Target, a DUF2294 domain-containing protein from Paenibacillus: MLNTELEYRERIRKLAVCIVKHYRGKGPDNVKVSLNSPLRVTVEIQGTLSNLSEILVHEGAVEKVSDYWNVLRPYLEKEFMREAEKTLGSPFTYTWEVCPSVHGDGHIIITLELQHIPRLD

Starting minibinder, 90 residues: SIVKELTPENVSVETLVKKLNEYSEEDKDKSFKEGEILAKKYNPKADYEIKEAKDILKNGKPSGGNDLFGQFELAEVALLFEVVLERARQ

Backbone model:
């Protein structure tokens, strides 16, 4: 039970690291995976902006950085959600929020609402 | 806009190098110099990415086997160019 929960959390954490590394060239600054309830998983990812995007956000080009991200976001979301569903063994609904901060760090919050308790195959 | 044409399947270092090199040398120089100014102002780490991008555009490919500088970082160089050059137009 506990070992299974820790395994799902670690697999989701690694998946988040891989996704950000693919688009940024290196891993994020921090990833926190929380099981808020048996059916709710929250993934918080900090440090998702590249150094170039960060300076553009600070210079006031937030809209341009967001436009770029919106071009790529559907592909990143599709890959993450497909692999997350395989990992958890459950369908879910989700929210995905990307927030360039005034400090230029970039922050992604993903919330998954599972249809049933994760299953091992 | 270079950025609007990107997909994960068609983005590559080779493609982005070709598209970025379609800018005039004057426009590339102006964009990189402004990027250097912004790096000093907001995040000095960005200067490394700017220097690497200059080398890649000059040589047509990454030098020294640097595999950390991927196609999405070059897409962000394209974004830098668009920001700088749009502001220069008025």
């Amino acid at each position: 039970m506990l070992n299974t929960e820790l395994e799902y959390r670690e697999r989701i954490r690694k998946l988040a690291v891989c996704i950000v590394k693919h688009y940024r060239g290196k891993g994020p600054d921090n990833v926190k995976v929380s099981l808020n309830s048996p059916l709710r998983v929250t993934v918080e990812i900090q440090g998702t902006l590249s150094n170039l995007s960060e300076i553009l956000v600070h210079e006031g080009a937030v809209e341009k950085v967001s436009d770029y991200w919106n071009v790529l976001r559907p592909y990143l979301e599709k890959e993450f959600m497909r692999e997350a569903e395989k990992t958890l063994g459950s369908p879910f609904t989700y929210t995905w929020e990307v927030c360039p901060s005034v400090h230029g760090d970039g922050h992604i919050i993903i919330t998954l609402e599972l249809q049933h308790i994760p299953r091992l195959d | 806009s270079i950025v609007k044409e990107l997909t994960p399947e068609n983005v590559s270092v080779e493609t982005l190098v070709k598209k970025l090199n379609e800018y005039s040398e004057e426009d590339k120089d102006k964009s990189f110099k402004e990027g250097e100014i912004l790096a000093k102002k907001y995040n000095p780490k960005a200067d490394y990415e700017i220097k690497e991008a200059k080398d890649i555009l000059k040589n047509g490919k990454p030098s020294g086997g640097n595999d950390l500088f991927g196609q999405f970082e070059l897409a962000e160089v394209a974004l830098l160019f668009e920001v700088v050059l749009e502001r220069a137009r008025q």

The site is mostly helical. One stretch of the target, Ser50 to Glu59, mixes polar side chains with the hydrophobic Leu52, Ile55 and Leu56. Beside it lie target Tyr23, Lys64, Tyr68, Leu72 and Tyr75. The binder lays helix 4 across this surface, with further contacts from helices 2 and 3 and from loops.

None of these binders has been made or tested; all structures and binding effects are predicted. Each design is built from and compared with the current lead, initially the starting sequence.

## Design 1

With p.Asn43Tyr + p.Leu80Pro, would the binder hold the target more firmly?

Prediction: No, far less firmly. Binder Asn43 hydrogen-bonds to target Asn51 and Glu54, while binder Leu80 only grazes target Leu56. The variant cannot be placed reliably, so its contacts are unknown. Proline may disrupt helix 4, and tyrosine may not fit where asparagine does.

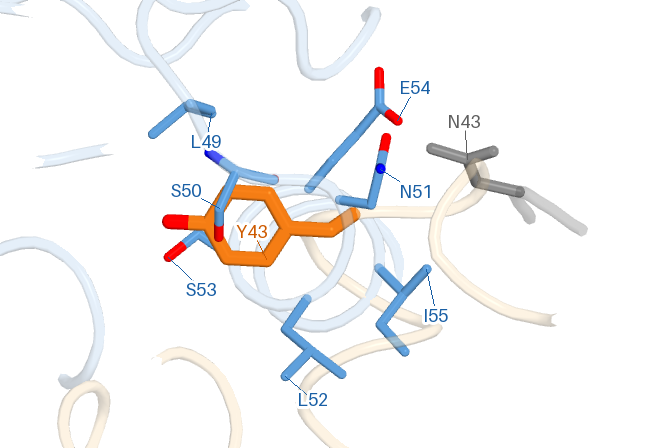
The p.Asn43Tyr variant is laid onto the earlier pose, with the old side chain gray, the new one orange and target residues, including Asn51 and Glu54, blue. Dashes in these pictures mark polar contacts in a single prediction; the description keeps to bonds found in a majority of the models.

## Design 2

Does p.Tyr42Gln + p.Arg87Asp push affinity up or down?

Prediction: Sharply down. Binder Tyr42, in helix 2, rests against target Ile55 and His58 and hydrogen-bonds to target Glu59, which also forms a salt bridge with binder Arg87. No dependable pose emerges for the variant. Losing the ring and bringing a negative charge toward that glutamate could both hurt.

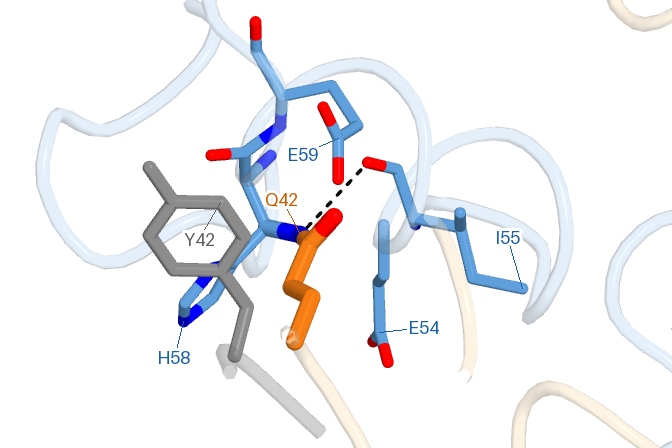
The p.Tyr42Gln edit is shown with target Ile55, His58 and Glu59.

## Design 3

Should the p.Lys45Asp + p.Val83Leu variant bind worse than the current lead?

Prediction: No, it should bind better, and both edits carry forward. Either residue at binder loop position 45 only brushes target Asn51. In helix 4, valine packs against target Lys64, whereas leucine lightly touches target Leu56 and Glu59. Binder Phe69 gains contact with target Arg24, but these small shifts do not clearly explain the gain.

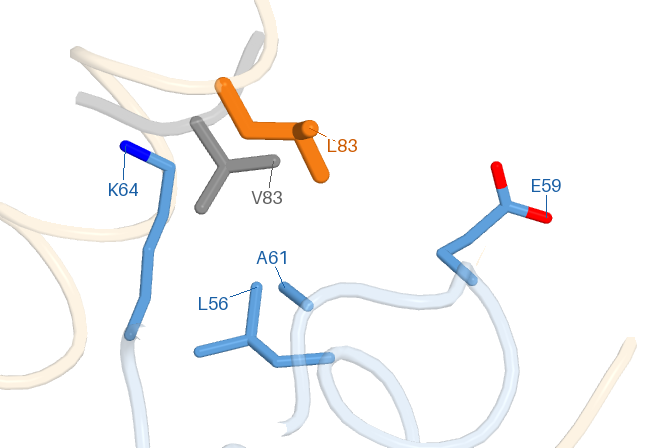
The p.Val83Leu edit is shown with target Leu56, Glu59 and Lys64.

## Design 4

Should we expect p.Phe69Trp to boost binding?

Prediction: No, expect a decline. In binder helix 4, Phe69 lies against target Arg24 and Gly25. Tryptophan instead meets target His22, Tyr23, Leu72 and Leu76. The larger ring reaches more residues, but perhaps at the cost of a better-fitting position.

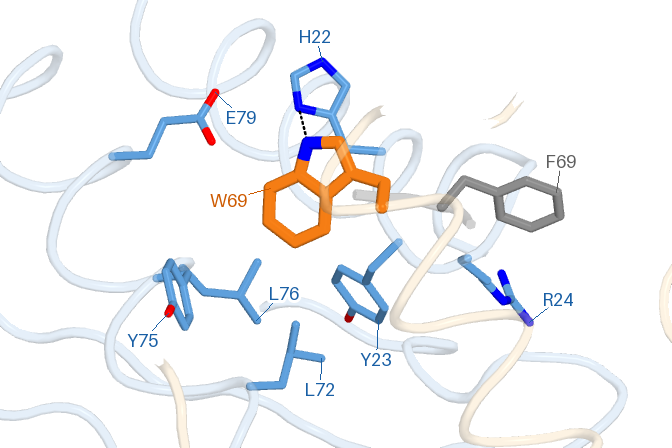
The p.Phe69Trp edit is shown with target His22, Tyr23, Arg24 and Leu72.

## Design 5

Does p.Pro44Ile reduce how well the binder holds the target?

Prediction: No, the hold becomes firmer, and the edit is kept. Proline in this binder loop makes no lasting target contact, whereas isoleucine packs against target Asn51 and Ile55. Covering the hydrophobic Ile55 plausibly helps, as may a new salt bridge from binder Lys41 to target Glu59.

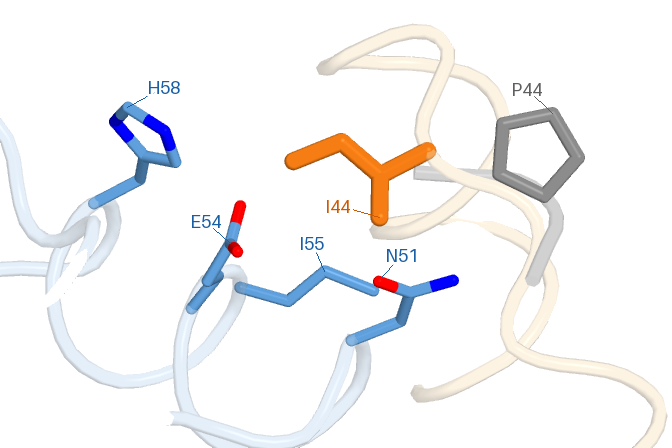
The p.Pro44Ile edit is shown near target Asn51 and Ile55, with the old binder laid onto the new pose.

## Design 6

How does p.Ile44Pro + p.Asn66Gln compare with the current lead?

Prediction: It probably underperforms by a wide margin. Restoring proline removes that position's packing against target Asn51 and Ile55. In another binder loop, Asn66 hydrogen-bonds to the backbone and side chain of target His22, while the longer glutamine finds no stable partner. Both losses may contribute.

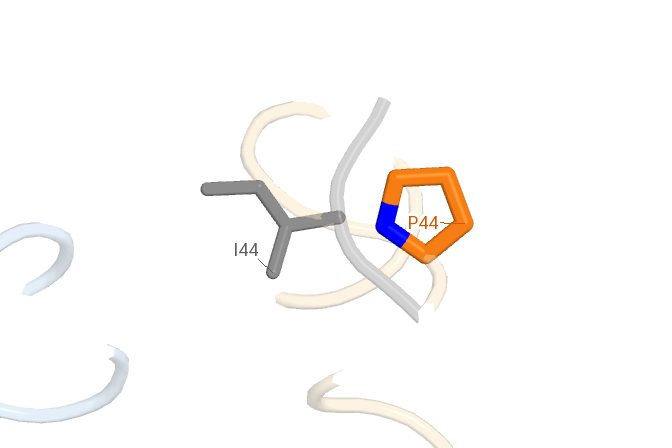
The p.Ile44Pro edit is shown with the old binder laid onto the new pose and no target residue near enough to draw.

## Design 7

Would p.Glu73Leu + p.Leu79Val give a firmer hold on the target?

Prediction: Yes, and both helix 4 edits join the current lead. Binder Glu73 has no persistent contact, and its replacement just reaches target Leu52. At binder position 79, valine keeps contact with target Leu56, Lys64 and Tyr68 but gives up Val65. Removing a charge near a hydrophobic patch or easing crowding might help, though neither edit is tried alone.

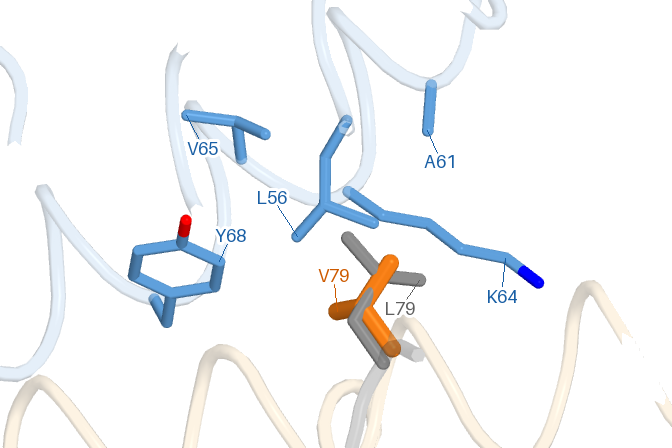
The p.Leu79Val edit is shown with target Leu56, Lys64, Val65 and Tyr68.

## Design 8

Is a boost in binding likely from p.Asn66Tyr + p.Ala75Tyr?

Prediction: No, a decline is likely. Binder position 66 trades its hydrogen bonds with target His22 for packing against target Tyr75. At binder position 75, the new ring keeps alanine's contact with target Tyr68 and adds target Val71 and Leu72. The extra packing may fail to repay the lost hydrogen bonds.

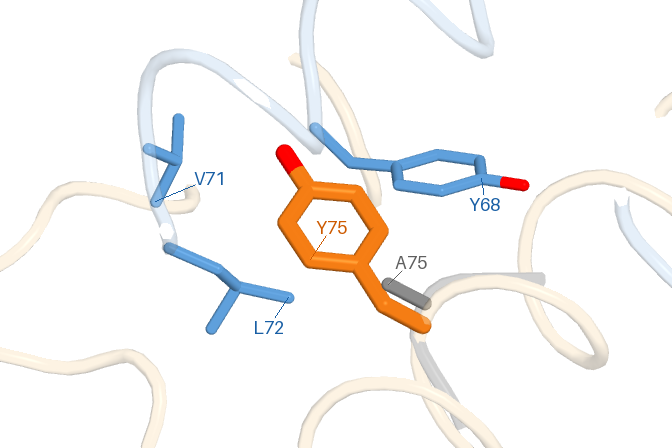
The p.Ala75Tyr edit is shown with target Tyr68, Val71 and Leu72.

## Design 9

Should the p.Glu76Leu variant bind worse than the current lead?

Prediction: Yes, far worse. Binder Glu76, in helix 4, hydrogen-bonds to target Ser50 and Ser53 while lying against target Leu52, Leu56 and Tyr68. Leucine preserves that packing but cannot bond to the serines. Leaving their hydroxyl groups covered without a partner is a likely cost.

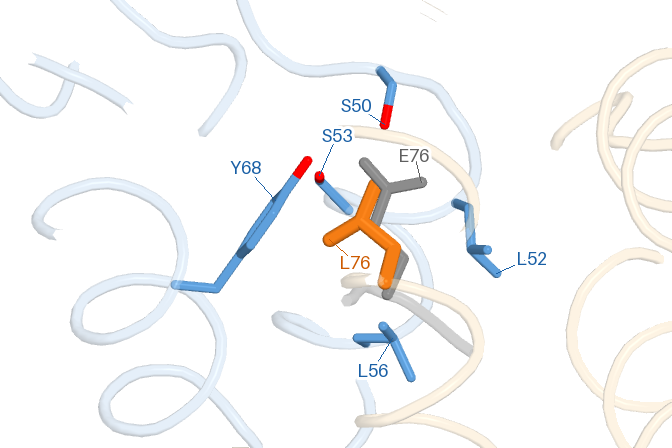
The p.Glu76Leu edit is shown with target Ser50, Leu52, Ser53 and Tyr68.

## Design 10

Should we expect p.Val11Tyr + p.Glu76Leu to strengthen binding?

Prediction: No, expect a steep decline. The bonds to target Ser50 and Ser53 vanish again. Binder loop residue Val11 also nestles against target Val71, Leu72 and Tyr75, contacts that tyrosine does not maintain. Since p.Glu76Leu alone gives a large predicted loss, the tyrosine's share is unclear.

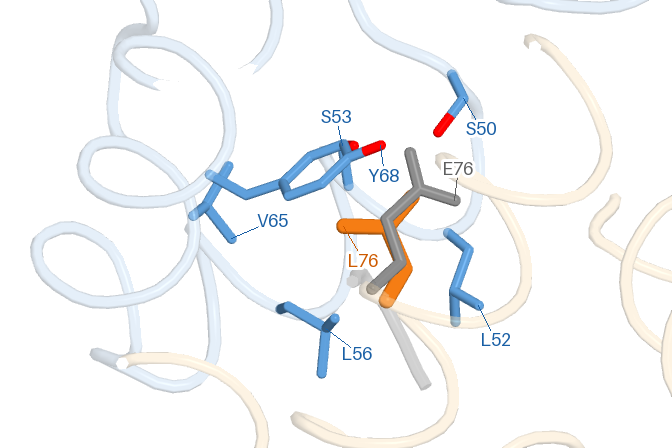
The p.Glu76Leu edit is shown with target Ser50, Ser53, Leu56 and Val65.

## Design 11

Does p.Glu49Tyr + p.Phe72Leu loosen the binder's hold?

Prediction: Yes, the hold is reduced. Binder position 49, in helix 3, swaps a hydrogen bond to target Asn51 for one to the backbone of target Arg24. In helix 4, binder Phe72 sits among target Tyr23, Trp69, Leu72 and Leu76; leucine loses the last of these and picks up target Tyr68. It may fill this pocket less well, but either edit could be responsible.

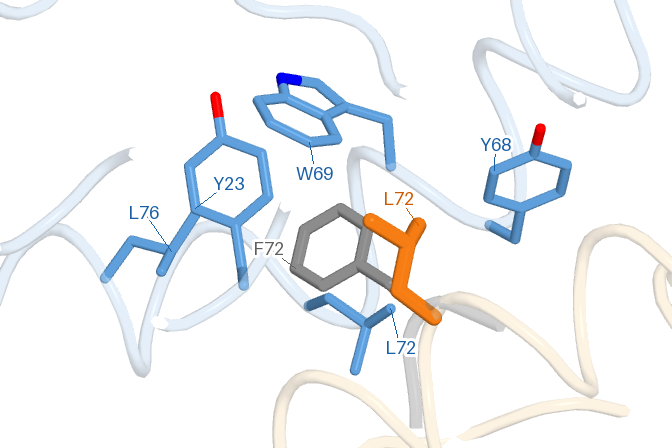
The p.Phe72Leu edit is shown with target Tyr23, Trp69, Leu72 and Leu76.

## Design 12

How does p.Lys41Asp + p.Phe72Val fare against the current lead?

Prediction: It probably underperforms. Aspartate in binder helix 2 cannot keep lysine's salt bridge to target Glu59. Valine at binder position 72 still touches target Tyr23 and Leu72 but falls short of Trp69 and Leu76. Both the lost charge pair and the emptier pocket may matter.

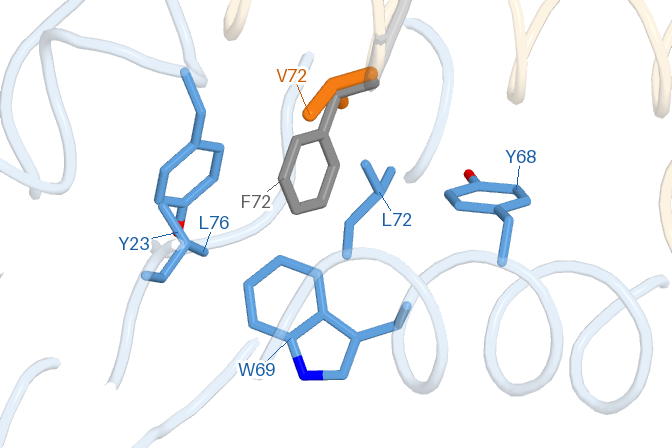
The p.Phe72Val edit is shown with target Tyr23, Trp69, Leu72 and Leu76.

## Design 13

With p.Ile44Lys, would the binder hold on more firmly?

Prediction: No, about as firmly as before, so isoleucine stays. Lysine retains packing against target Glu54 and Ile55 and adds a salt bridge to that glutamate. Meanwhile, both this position and binder Glu49 lose contact with target Asn51. The gains and losses may cancel.

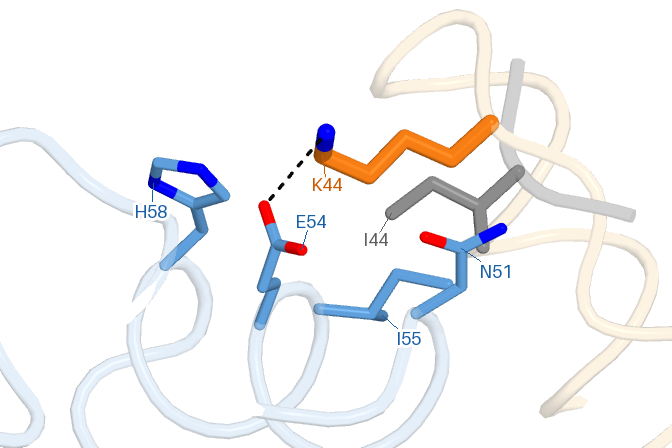
The p.Ile44Lys edit is shown with target Asn51, Glu54 and Ile55.

## Design 14

Which way does p.Phe72Leu + p.Glu76Gln move affinity?

Prediction: Down. Leucine at binder position 72 again exchanges target Leu76 for target Tyr68. Glutamine keeps hydrogen bonds to target Ser50 and Ser53 and adds bonds to the nearby backbone, but loses contact with target Leu56. The missing ring, shared with design 11, is a plausible cause, though the missing charge could also count.

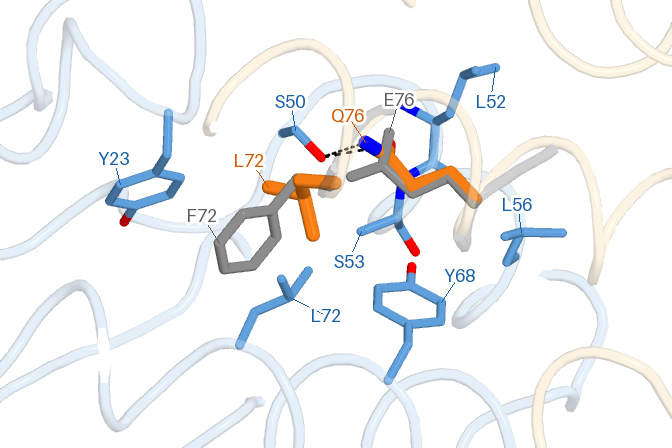
The p.Phe72Leu + p.Glu76Gln edits are shown with target Tyr23, Ser50, Ser53 and Tyr68.

## Design 15

Is the p.Phe72Glu variant likely to bind worse than the current lead?

Prediction: Yes, much worse. Glutamate forms a salt bridge with target Arg24 and still touches target Leu72, but abandons target Tyr23, Trp69 and Leu76. A charge pair apparently cannot replace a ring seated among aromatic and aliphatic side chains.

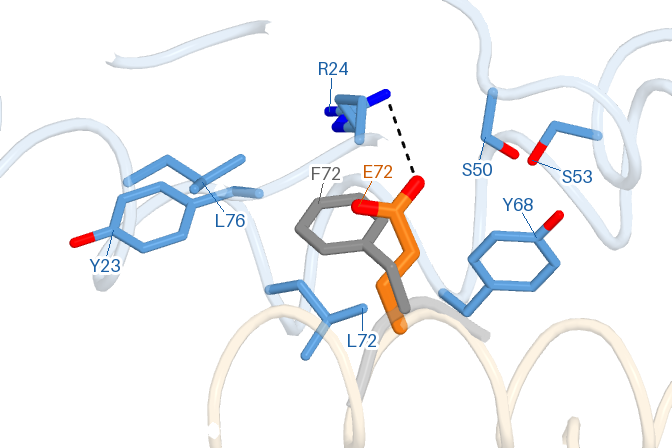
The p.Phe72Glu edit is shown with target Tyr23, Arg24, Leu72 and Leu76.

## Design 16

Can we expect a boost from p.Leu6Trp + p.Ala46Val?

Prediction: No, expect weaker binding. Both edits are in binder loops. Position 6 shifts from target Val71 to target Asp67 and Tyr68, while position 46 goes from skimming target Asn51 and Ile55 to packing against them. Binder Glu49 loses its hydrogen bond to target Asn51, and binder Val11 its contact with target Tyr75, so the added bulk may displace neighbours.

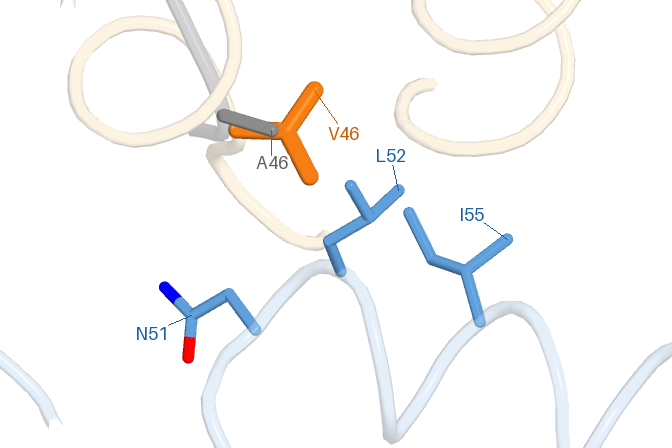
The p.Ala46Val edit is shown with target Asn51, Leu52 and Ile55.

## Design 17

Does p.Gln71Phe + p.Phe72Glu weaken the hold on the target?

Prediction: Yes, greatly. Phenylalanine at binder position 71 keeps glutamine's contact with target Leu72 and adds target Val71. The new glutamate hydrogen-bonds to target Ser53 but again leaves target Tyr23, Trp69 and Leu76. A ring one step along the helix points elsewhere and seems unable to stand in for binder Phe72.

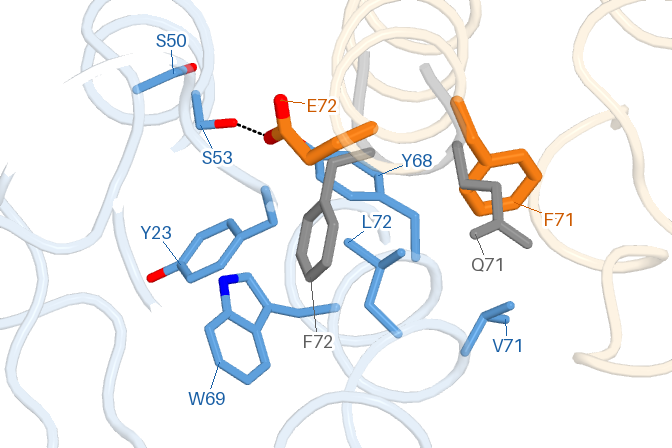
The p.Gln71Phe + p.Phe72Glu edits are shown with target Tyr23, Ser53, Val71 and Leu72.

## Design 18

How does p.Phe72Val alone compare with the current lead?

Prediction: It probably binds less well. Valine again keeps target Tyr23 and Leu72 while losing Trp69 and Leu76. With no accompanying edit, this suggests that the pocket rewards size as well as hydrophobicity. The loss is milder than with glutamate, as would suit a nonpolar pocket.

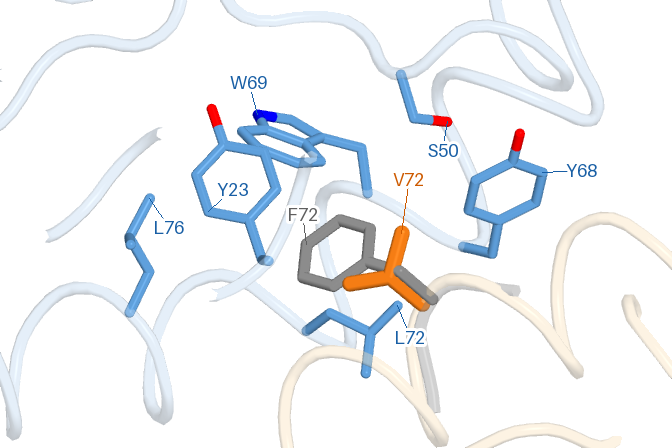
The p.Phe72Val edit is shown with target Tyr23, Trp69, Leu72 and Leu76.

## Design 19

Would p.Ala75Leu make the binder grip more firmly?

Prediction: No, the grip is about the same, and alanine stays. Leucine in helix 4 keeps the contact with target Tyr68 and adds target Leu72, while binder Leu6 loses target Val71. There seems to be room for a larger side chain here, with no net benefit.

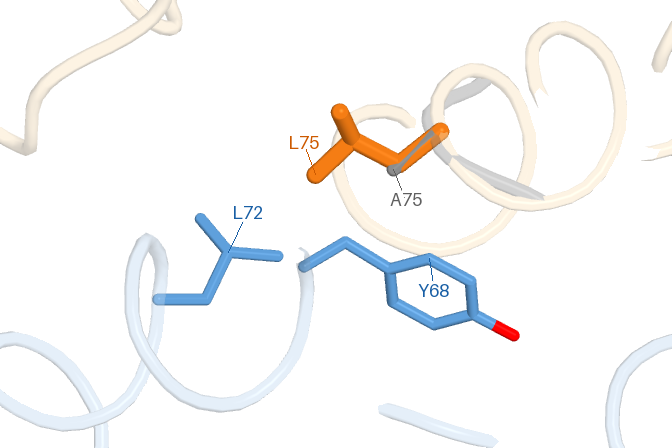
The p.Ala75Leu edit is shown with target Tyr68 and Leu72.

## The final lead

Design 7 is the best overall and is predicted to bind far better than the start. It carries p.Pro44Ile + p.Lys45Asp + p.Glu73Leu + p.Leu79Val + p.Val83Leu.

Final sequence: SIVKELTPENVSVETLVKKLNEYSEEDKDKSFKEGEILAKKYNIDADYEIKEAKDILKNGKPSGGNDLFGQFLLAEVAVLFELVLERARQ

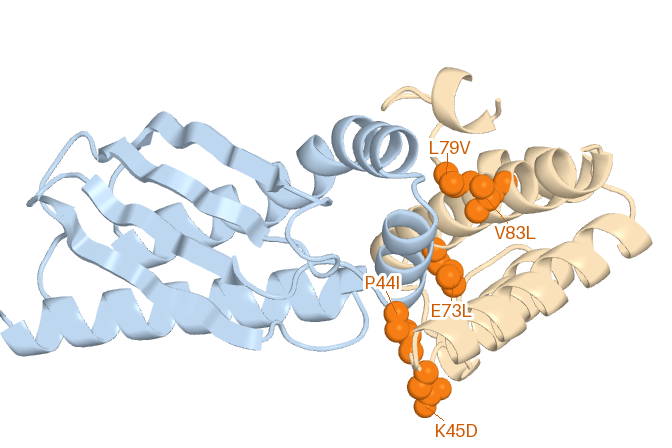
The whole final complex is shown with the target pale blue, the binder pale orange and side chains that differ from the start as orange spheres.

## What this target wants

The predictions favor two anchors on binder helix 4: phenylalanine at 72, filling the pocket of target Tyr23, Trp69, Leu72 and Leu76, and glutamate at 76, hydrogen-bonding to target Ser50 and Ser53. At binder position 69 they prefer phenylalanine to tryptophan. At binder position 44 they favor a side chain that reaches target Ile55, with isoleucine and lysine doing about equally well.

Evidence from paired edits is less certain. It favors keeping binder Lys41, Tyr42 and Arg87 around target Glu59, binder Asn66 beside target His22, and binder Val11 against target Val71 and Leu72. Binder Asp45 with Leu83, and Leu73 with Val79, are supported only as pairs.

The predictions argue against a small or acidic residue at binder position 72, a nonpolar one at 76 and, more tentatively, proline within helix 4. Extra bulk tends to bring no predicted gain when it costs existing packing or hydrogen bonds.